Student: The target is a DUF3310 domain-containing protein: MKKVRNDRVNPSYYTKNGLGCLDVIKAITDGLDPLEAFCIGNVTKYIWRWKDKNGVEDLRKARQYLDFLIQGQEEEHGIKTDRTTSD

The starting binder is a nanobody: QVQLVESGGGLVQAGGSLRLSCAASESILSISFVGWFRQAPGPEREFVATIDGKGGTTYYRNSVKGRFTISRDNAKNTVYLQMNNMKPEDTAVYYCAAFRADGSIGVDDSFYWGQGTQVTVSS

Where do they meet?

Tutor: On a mostly helical surface. Binder aromatics cover target Leu35, Phe38 and Phe68, while the binder's CDR3 loop reaches target Tyr14, Leu22 and the basic Lys45, Arg49 and Lys53. Numbering is sequential along each chain, with no antibody scheme. All structures and outcomes here are computed predictions, plausible but never measured.

Student: Binder Phe33, in CDR1, rests against target Pro34, Leu35 and Phe38. True or false: F33G would outperform the starting design.

Tutor: False, a tie is predicted. Glycine only grazes target Pro34, and binder Asn62 loses some contact with target Glu75. The ring seems dispensable, but the start remains our working design.

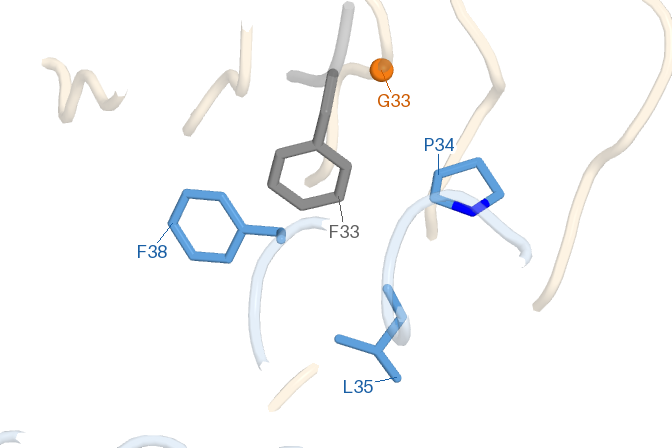
F33G beside target Pro34, Leu35 and Phe38, with the old side chain gray, the new orange and the target blue. Dashes in these pictures mark polar contacts in a single prediction; the text counts only contacts that most of the models share.

Student: Binder Val107 lies against target Tyr14, Cys21, Leu22 and Lys45, and its backbone hydrogen-bonds to Asn10. Does the V107N mutant lose affinity?

Tutor: Yes, predicted affinity falls. No reliable pose emerges, but a polar amide probably suits this largely hydrophobic patch poorly.

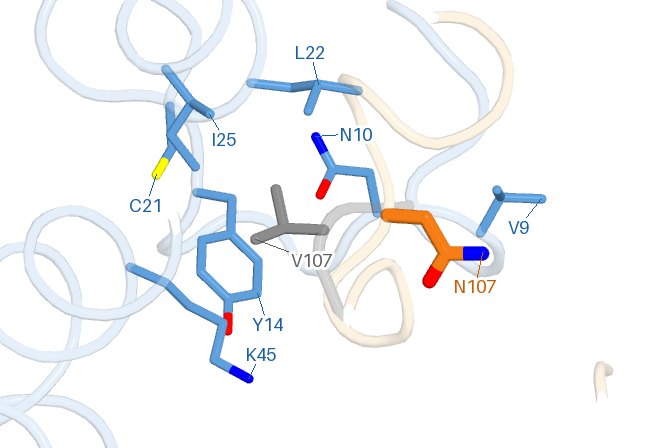
V107N laid onto the earlier pose, near target Asn10, Tyr14, Cys21, Leu22 and Lys45.

Student: Binder Asp109, in CDR3, has no persistent target contact. Would you expect D109S to destabilise the complex?

Tutor: No, stability likely stays the same. Serine finds no steady partner either, which may explain why the charge matters little.

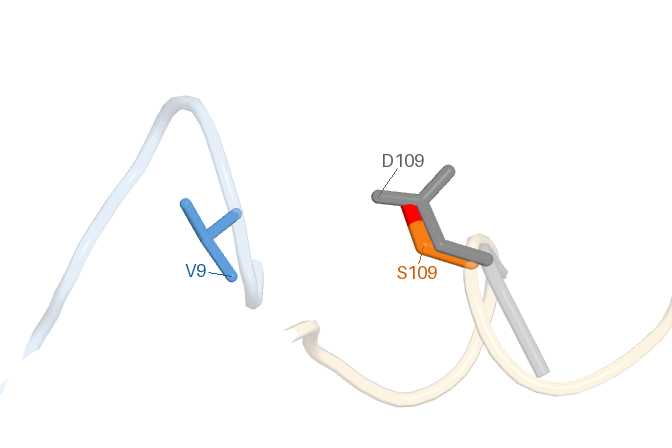
D109S near target Val9.

Student: Back to binder Phe33, against target Pro34, Leu35 and Phe38. True or false: F33I would beat the working design.

Tutor: False, they are expected to tie. Isoleucine keeps only target Pro34. As with glycine, the lost contacts appear to count for little.

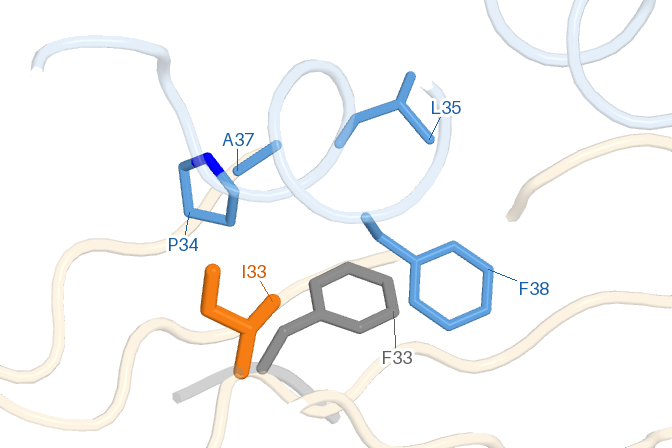
F33I beside target Pro34, Leu35, Ala37 and Phe38.

Student: Binder Ala101, in CDR3, just brushes target Lys26. Does A101V lose affinity?

Tutor: No, modelled affinity is preserved. Valine settles against target Leu22 and Lys26, while binder Asn62 loses a hydrogen bond to target Glu75. The changes may be minor or cancel out.

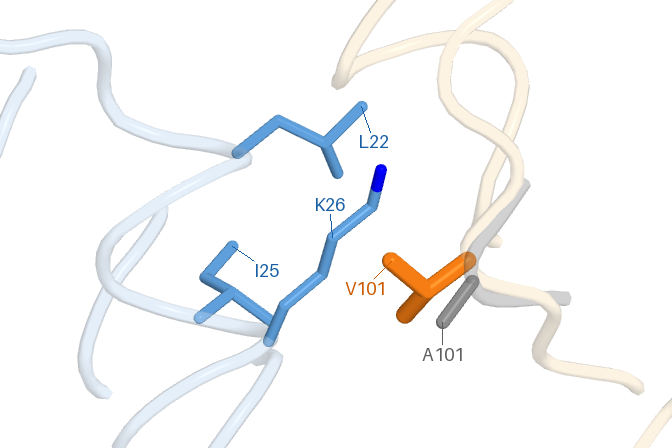
A101V beside target Leu22, Ile25 and Lys26.

Student: Nearby, binder Gly103 skims target Leu22 and Lys26. Would G103W destabilise the complex?

Tutor: No, stability is likely unchanged. Tryptophan leans on target Lys26, so there seems to be room for bulk but little reward.

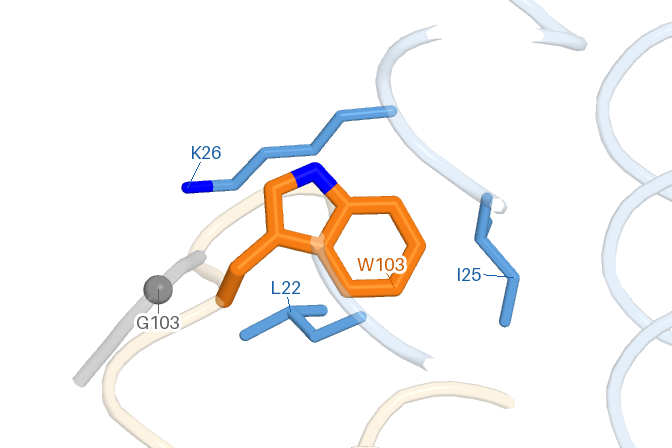
G103W beside target Leu22, Ile25 and Lys26.

Student: Binder Gly106, also in CDR3, lightly touches target Val9 and Asn10. True or false: G106L would bind better.

Tutor: False, it is predicted to underperform. Its placement is uncertain; leucine may crowd the target or disturb the loop's shape.

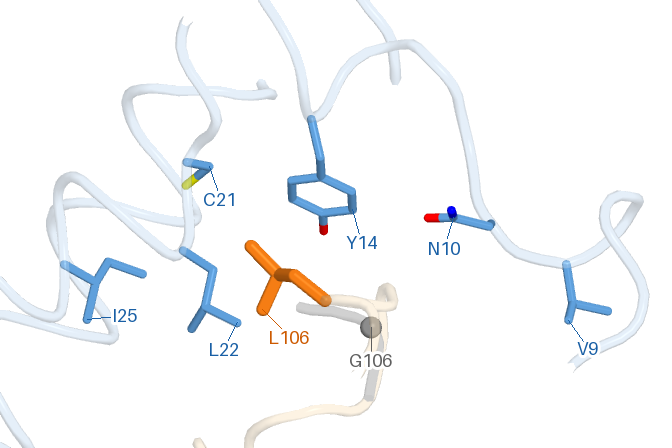
G106L near target Val9, Asn10, Tyr14 and Leu22.

Student: Binder Thr57, in CDR2, makes no lasting target contact. Does T57I cost affinity?

Tutor: No, predicted affinity holds, probably because isoleucine also stays unengaged. No substitution has been kept so far.

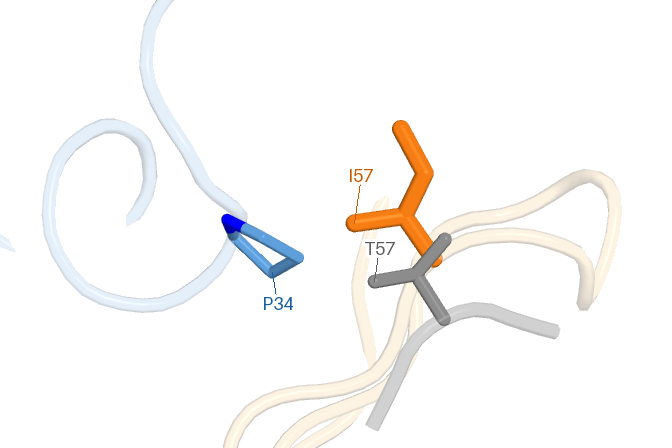
T57I near target Pro34.

Student: Binder Tyr59, in CDR2, touches target Leu35 and hydrogen-bonds to the Gly72 backbone; binder Gly103 skims target Leu22 and Lys26. Would Y59F with G103E destabilise the complex?

Tutor: No, it is likely stabilised, and this becomes the working design. Binder Phe59 lies against target Leu35, Gly72, Glu75 and Glu76, while binder Arg61 loses its packing against that Glu75. Binder Glu103 forms a salt bridge with target Lys26, though near the like-charged Asp23. Either the ring's fit or the charge pair could help; this mutant cannot separate them.

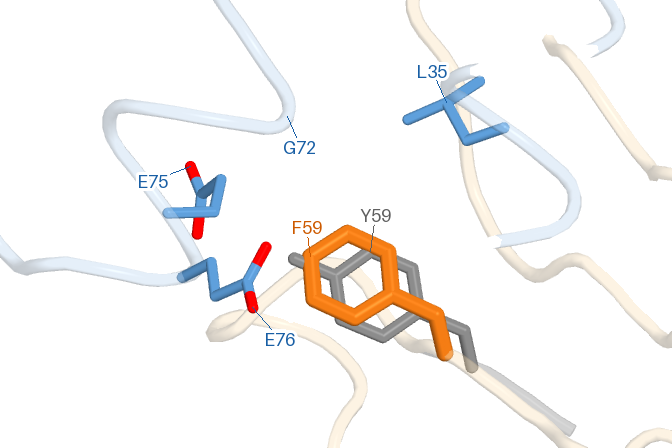
Y59F beside target Leu35, Gly72, Glu75 and Glu76.

Student: Binder Ile105, in CDR3, grazes target Leu22. True or false: I105P would outperform the working design.

Tutor: True, by prediction, so it is kept. Proline meets target Val9, and binder Asp108 gains a salt bridge to target Lys45. Binder Ala101 and Glu103 lose interactions with target Lys26, and binder Val107 its bond to target Asn10. The loop may be settling differently.

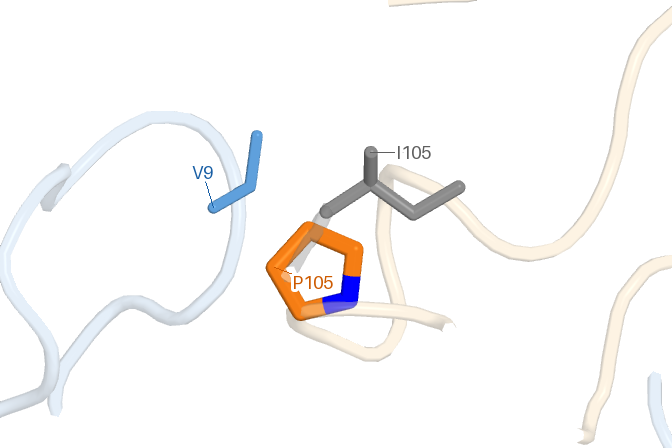
I105P beside target Val9.

Student: Binder Pro105 and Asp108 both touch target Val9. Asp108 also hydrogen-bonds to target Tyr14 and pairs with Lys45 and Arg49. Does P105Y with D108I lose affinity?

Tutor: Yes, predicted affinity drops sharply, and no pose is dependable. Isoleucine cannot form those salt bridges, a plausible cause, but the bulky tyrosine could contribute too.

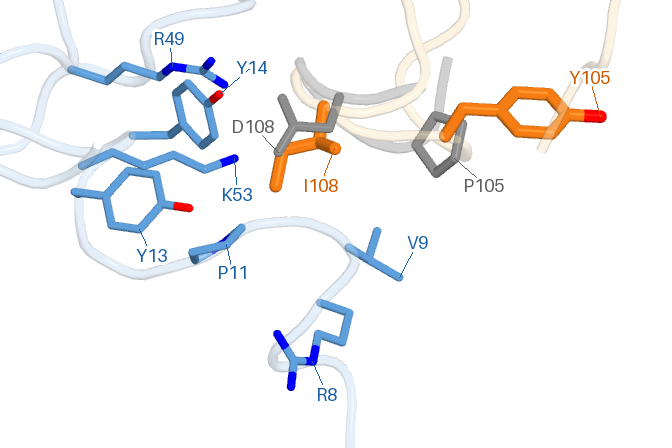
D108I and P105Y near target Val9, Tyr14, Arg49 and Lys53.

Student: Binder Thr50, in CDR2, contacts target Leu35; binder Phe99, in CDR3, covers target Ile25, Ala37 and Phe38. Would T50I with F99S destabilise the complex?

Tutor: Yes, likely severely, leaving no trustworthy pose. Removing the ring from that hydrophobic patch is a reasonable suspect, although T50I may share the blame.

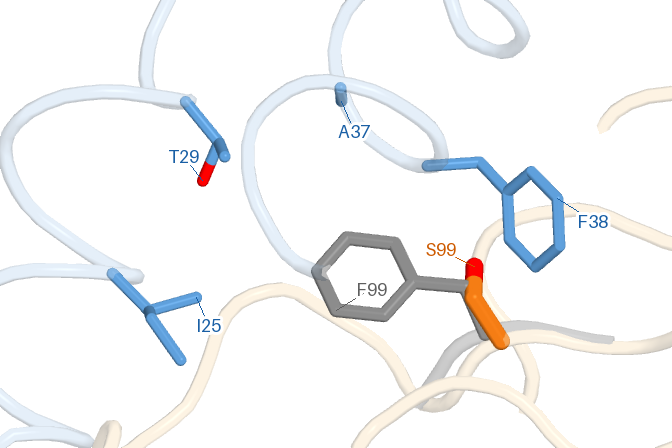
F99S laid onto the earlier pose, near target Ile25, Thr29, Ala37 and Phe38.

Student: Binder Gly106 now brushes target Val9, Asn10 and Leu22. True or false: G106S would improve binding.

Tutor: False, the prediction is a tie, so glycine stays. Serine contacts target Val9 and Asn10 and hydrogen-bonds to the Val9 backbone. A small side chain apparently fits where leucine, in the earlier design, fares poorly.

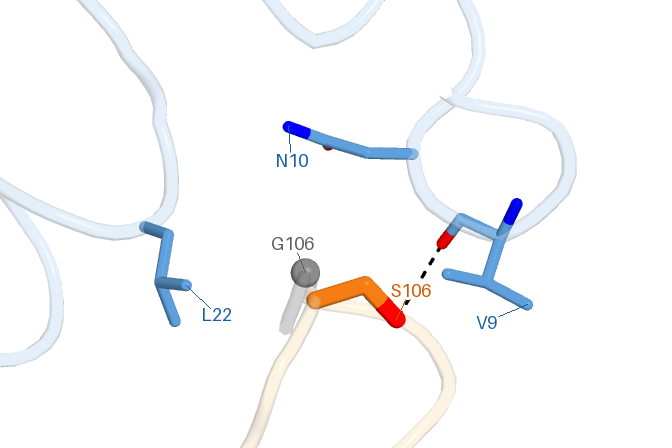
G106S beside target Val9, Asn10 and Leu22.

Student: Binder Phe111, in CDR3, sits against target Ile25, Phe38, Gly41, Asn42 and Lys45. Does F111D lose affinity?

Tutor: No, it gains predicted affinity and is carried forward. Aspartate forms a salt bridge with target Lys45, hydrogen-bonds to Tyr46 and Tyr65, and still touches Asn42. Elsewhere, among other shifts, binder Thr50 gains a hydrogen bond to the target Leu35 backbone. A lysine and two tyrosine hydroxyls suit a carboxylate, which probably outweighs the lost hydrophobic contact.

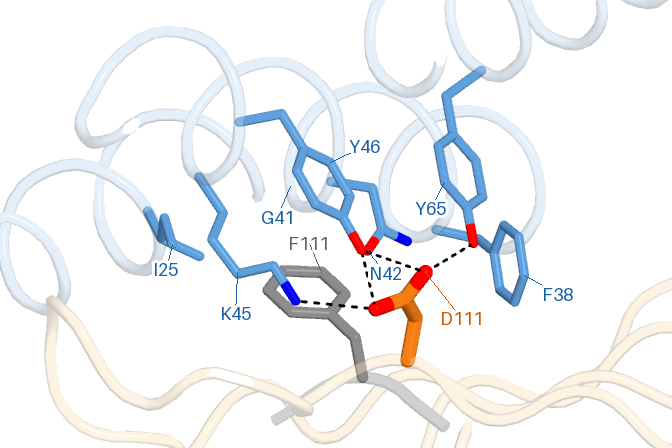
F111D among target Phe38, Asn42, Lys45, Tyr46 and Tyr65.

Student: In this working design, binder Pro105 has no consistent target contact. Would P105V destabilise the complex?

Tutor: No, it is likely stabilised, and valine is kept. Valine has no steady partner either, so direct contacts don't explain the gain. Binder Val107 regains its backbone hydrogen bond to target Asn10, suggesting an effect on loop shape.

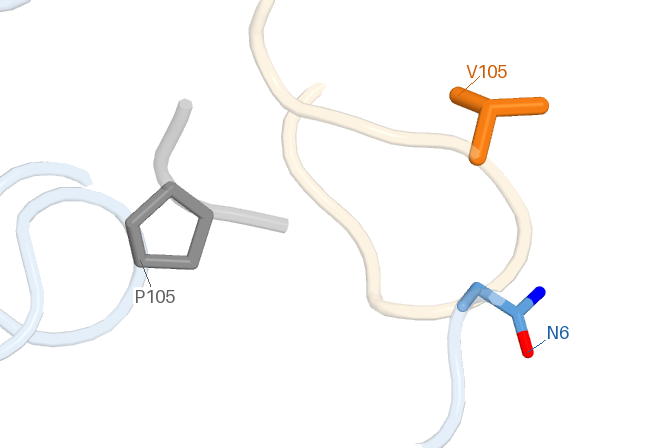
P105V near target Asn6, with the old binder laid onto the new pose.

Student: Binder Ala98, in CDR3, only just reaches target Phe38. True or false: A98G would outperform the working design.

Tutor: False, it is expected to underperform. Glycine grazes the same residue, but binder Val107 loses a backbone bond to target Lys45 as other contacts shift. Extra flexibility may loosen the loop's base.

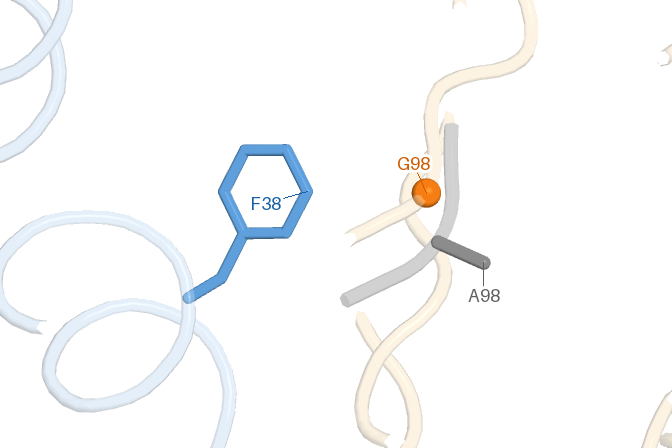
A98G beside target Phe38.

Student: Binder Ser110, in CDR3, hydrogen-bonds to target Lys45. Does S110D lose affinity?

Tutor: Yes, computed affinity falls. Aspartate merely skirts target Lys45, Tyr46 and Arg49, and binder Val107 loses its bond to target Asn10. The mutant seems to give up hydrogen bonds without earning a salt bridge.

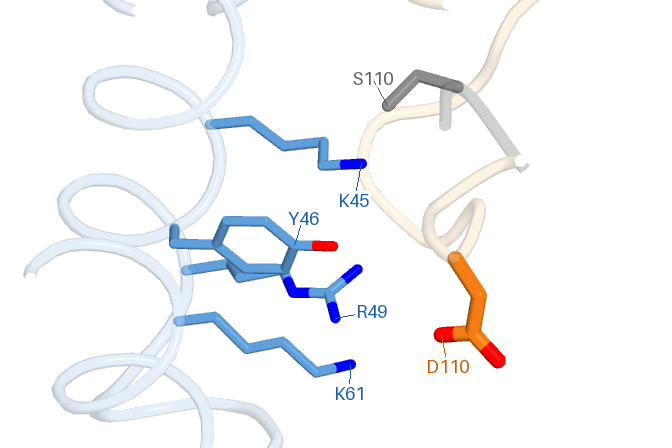
S110D near target Lys45, Tyr46 and Arg49, with the old binder laid onto the new pose.

Student: Which design is best overall?

Tutor: The one carrying Y59F, G103E, I105V and F111D. It is predicted to bind far better than the start, with a confidently modelled interface: QVQLVESGGGLVQAGGSLRLSCAASESILSISFVGWFRQAPGPEREFVATIDGKGGTTFYRNSVKGRFTISRDNAKNTVYLQMNNMKPEDTAVYYCAAFRADESVGVDDSDYWGQGTQVTVSS

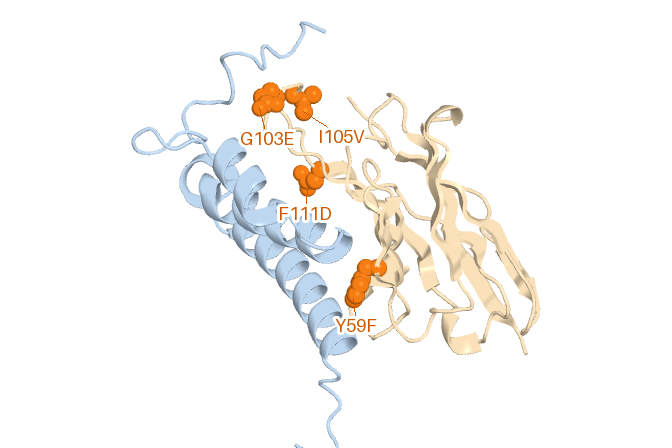
The whole final complex, target pale blue and binder pale orange, with side chains that differ from the start as orange spheres.

Student: What does this target want from a binder?

Tutor: The predictions favor aromatic cover for its hydrophobic surface. Binder Phe37, Phe47, Phe59, Phe99 and Trp113 lie over target Ile25, Leu35, Phe38 and Phe68, though none is tested alone. Binder position 107 appears to prefer a nonpolar side chain such as valine against target Tyr14 and Leu22.

They also favor acids that actually reach a basic partner: binder Asp111 at target Lys45 and, on evidence from paired substitutions, binder Asp108 at target Arg49 and Lys53 and binder Glu103 at target Lys26. Nearby positive charge alone seems insufficient, since binder position 110 does better as a hydrogen-bonding serine.

Elsewhere in the binder, the predictions favor valine at 105, alanine over glycine at 98, and a small residue at 106. The changes tried at 33, 57, 101 and 109 matter little. Avoid bulk at 106 and asparagine at 107, and be wary of removing the ring at 99 or the charge at 108.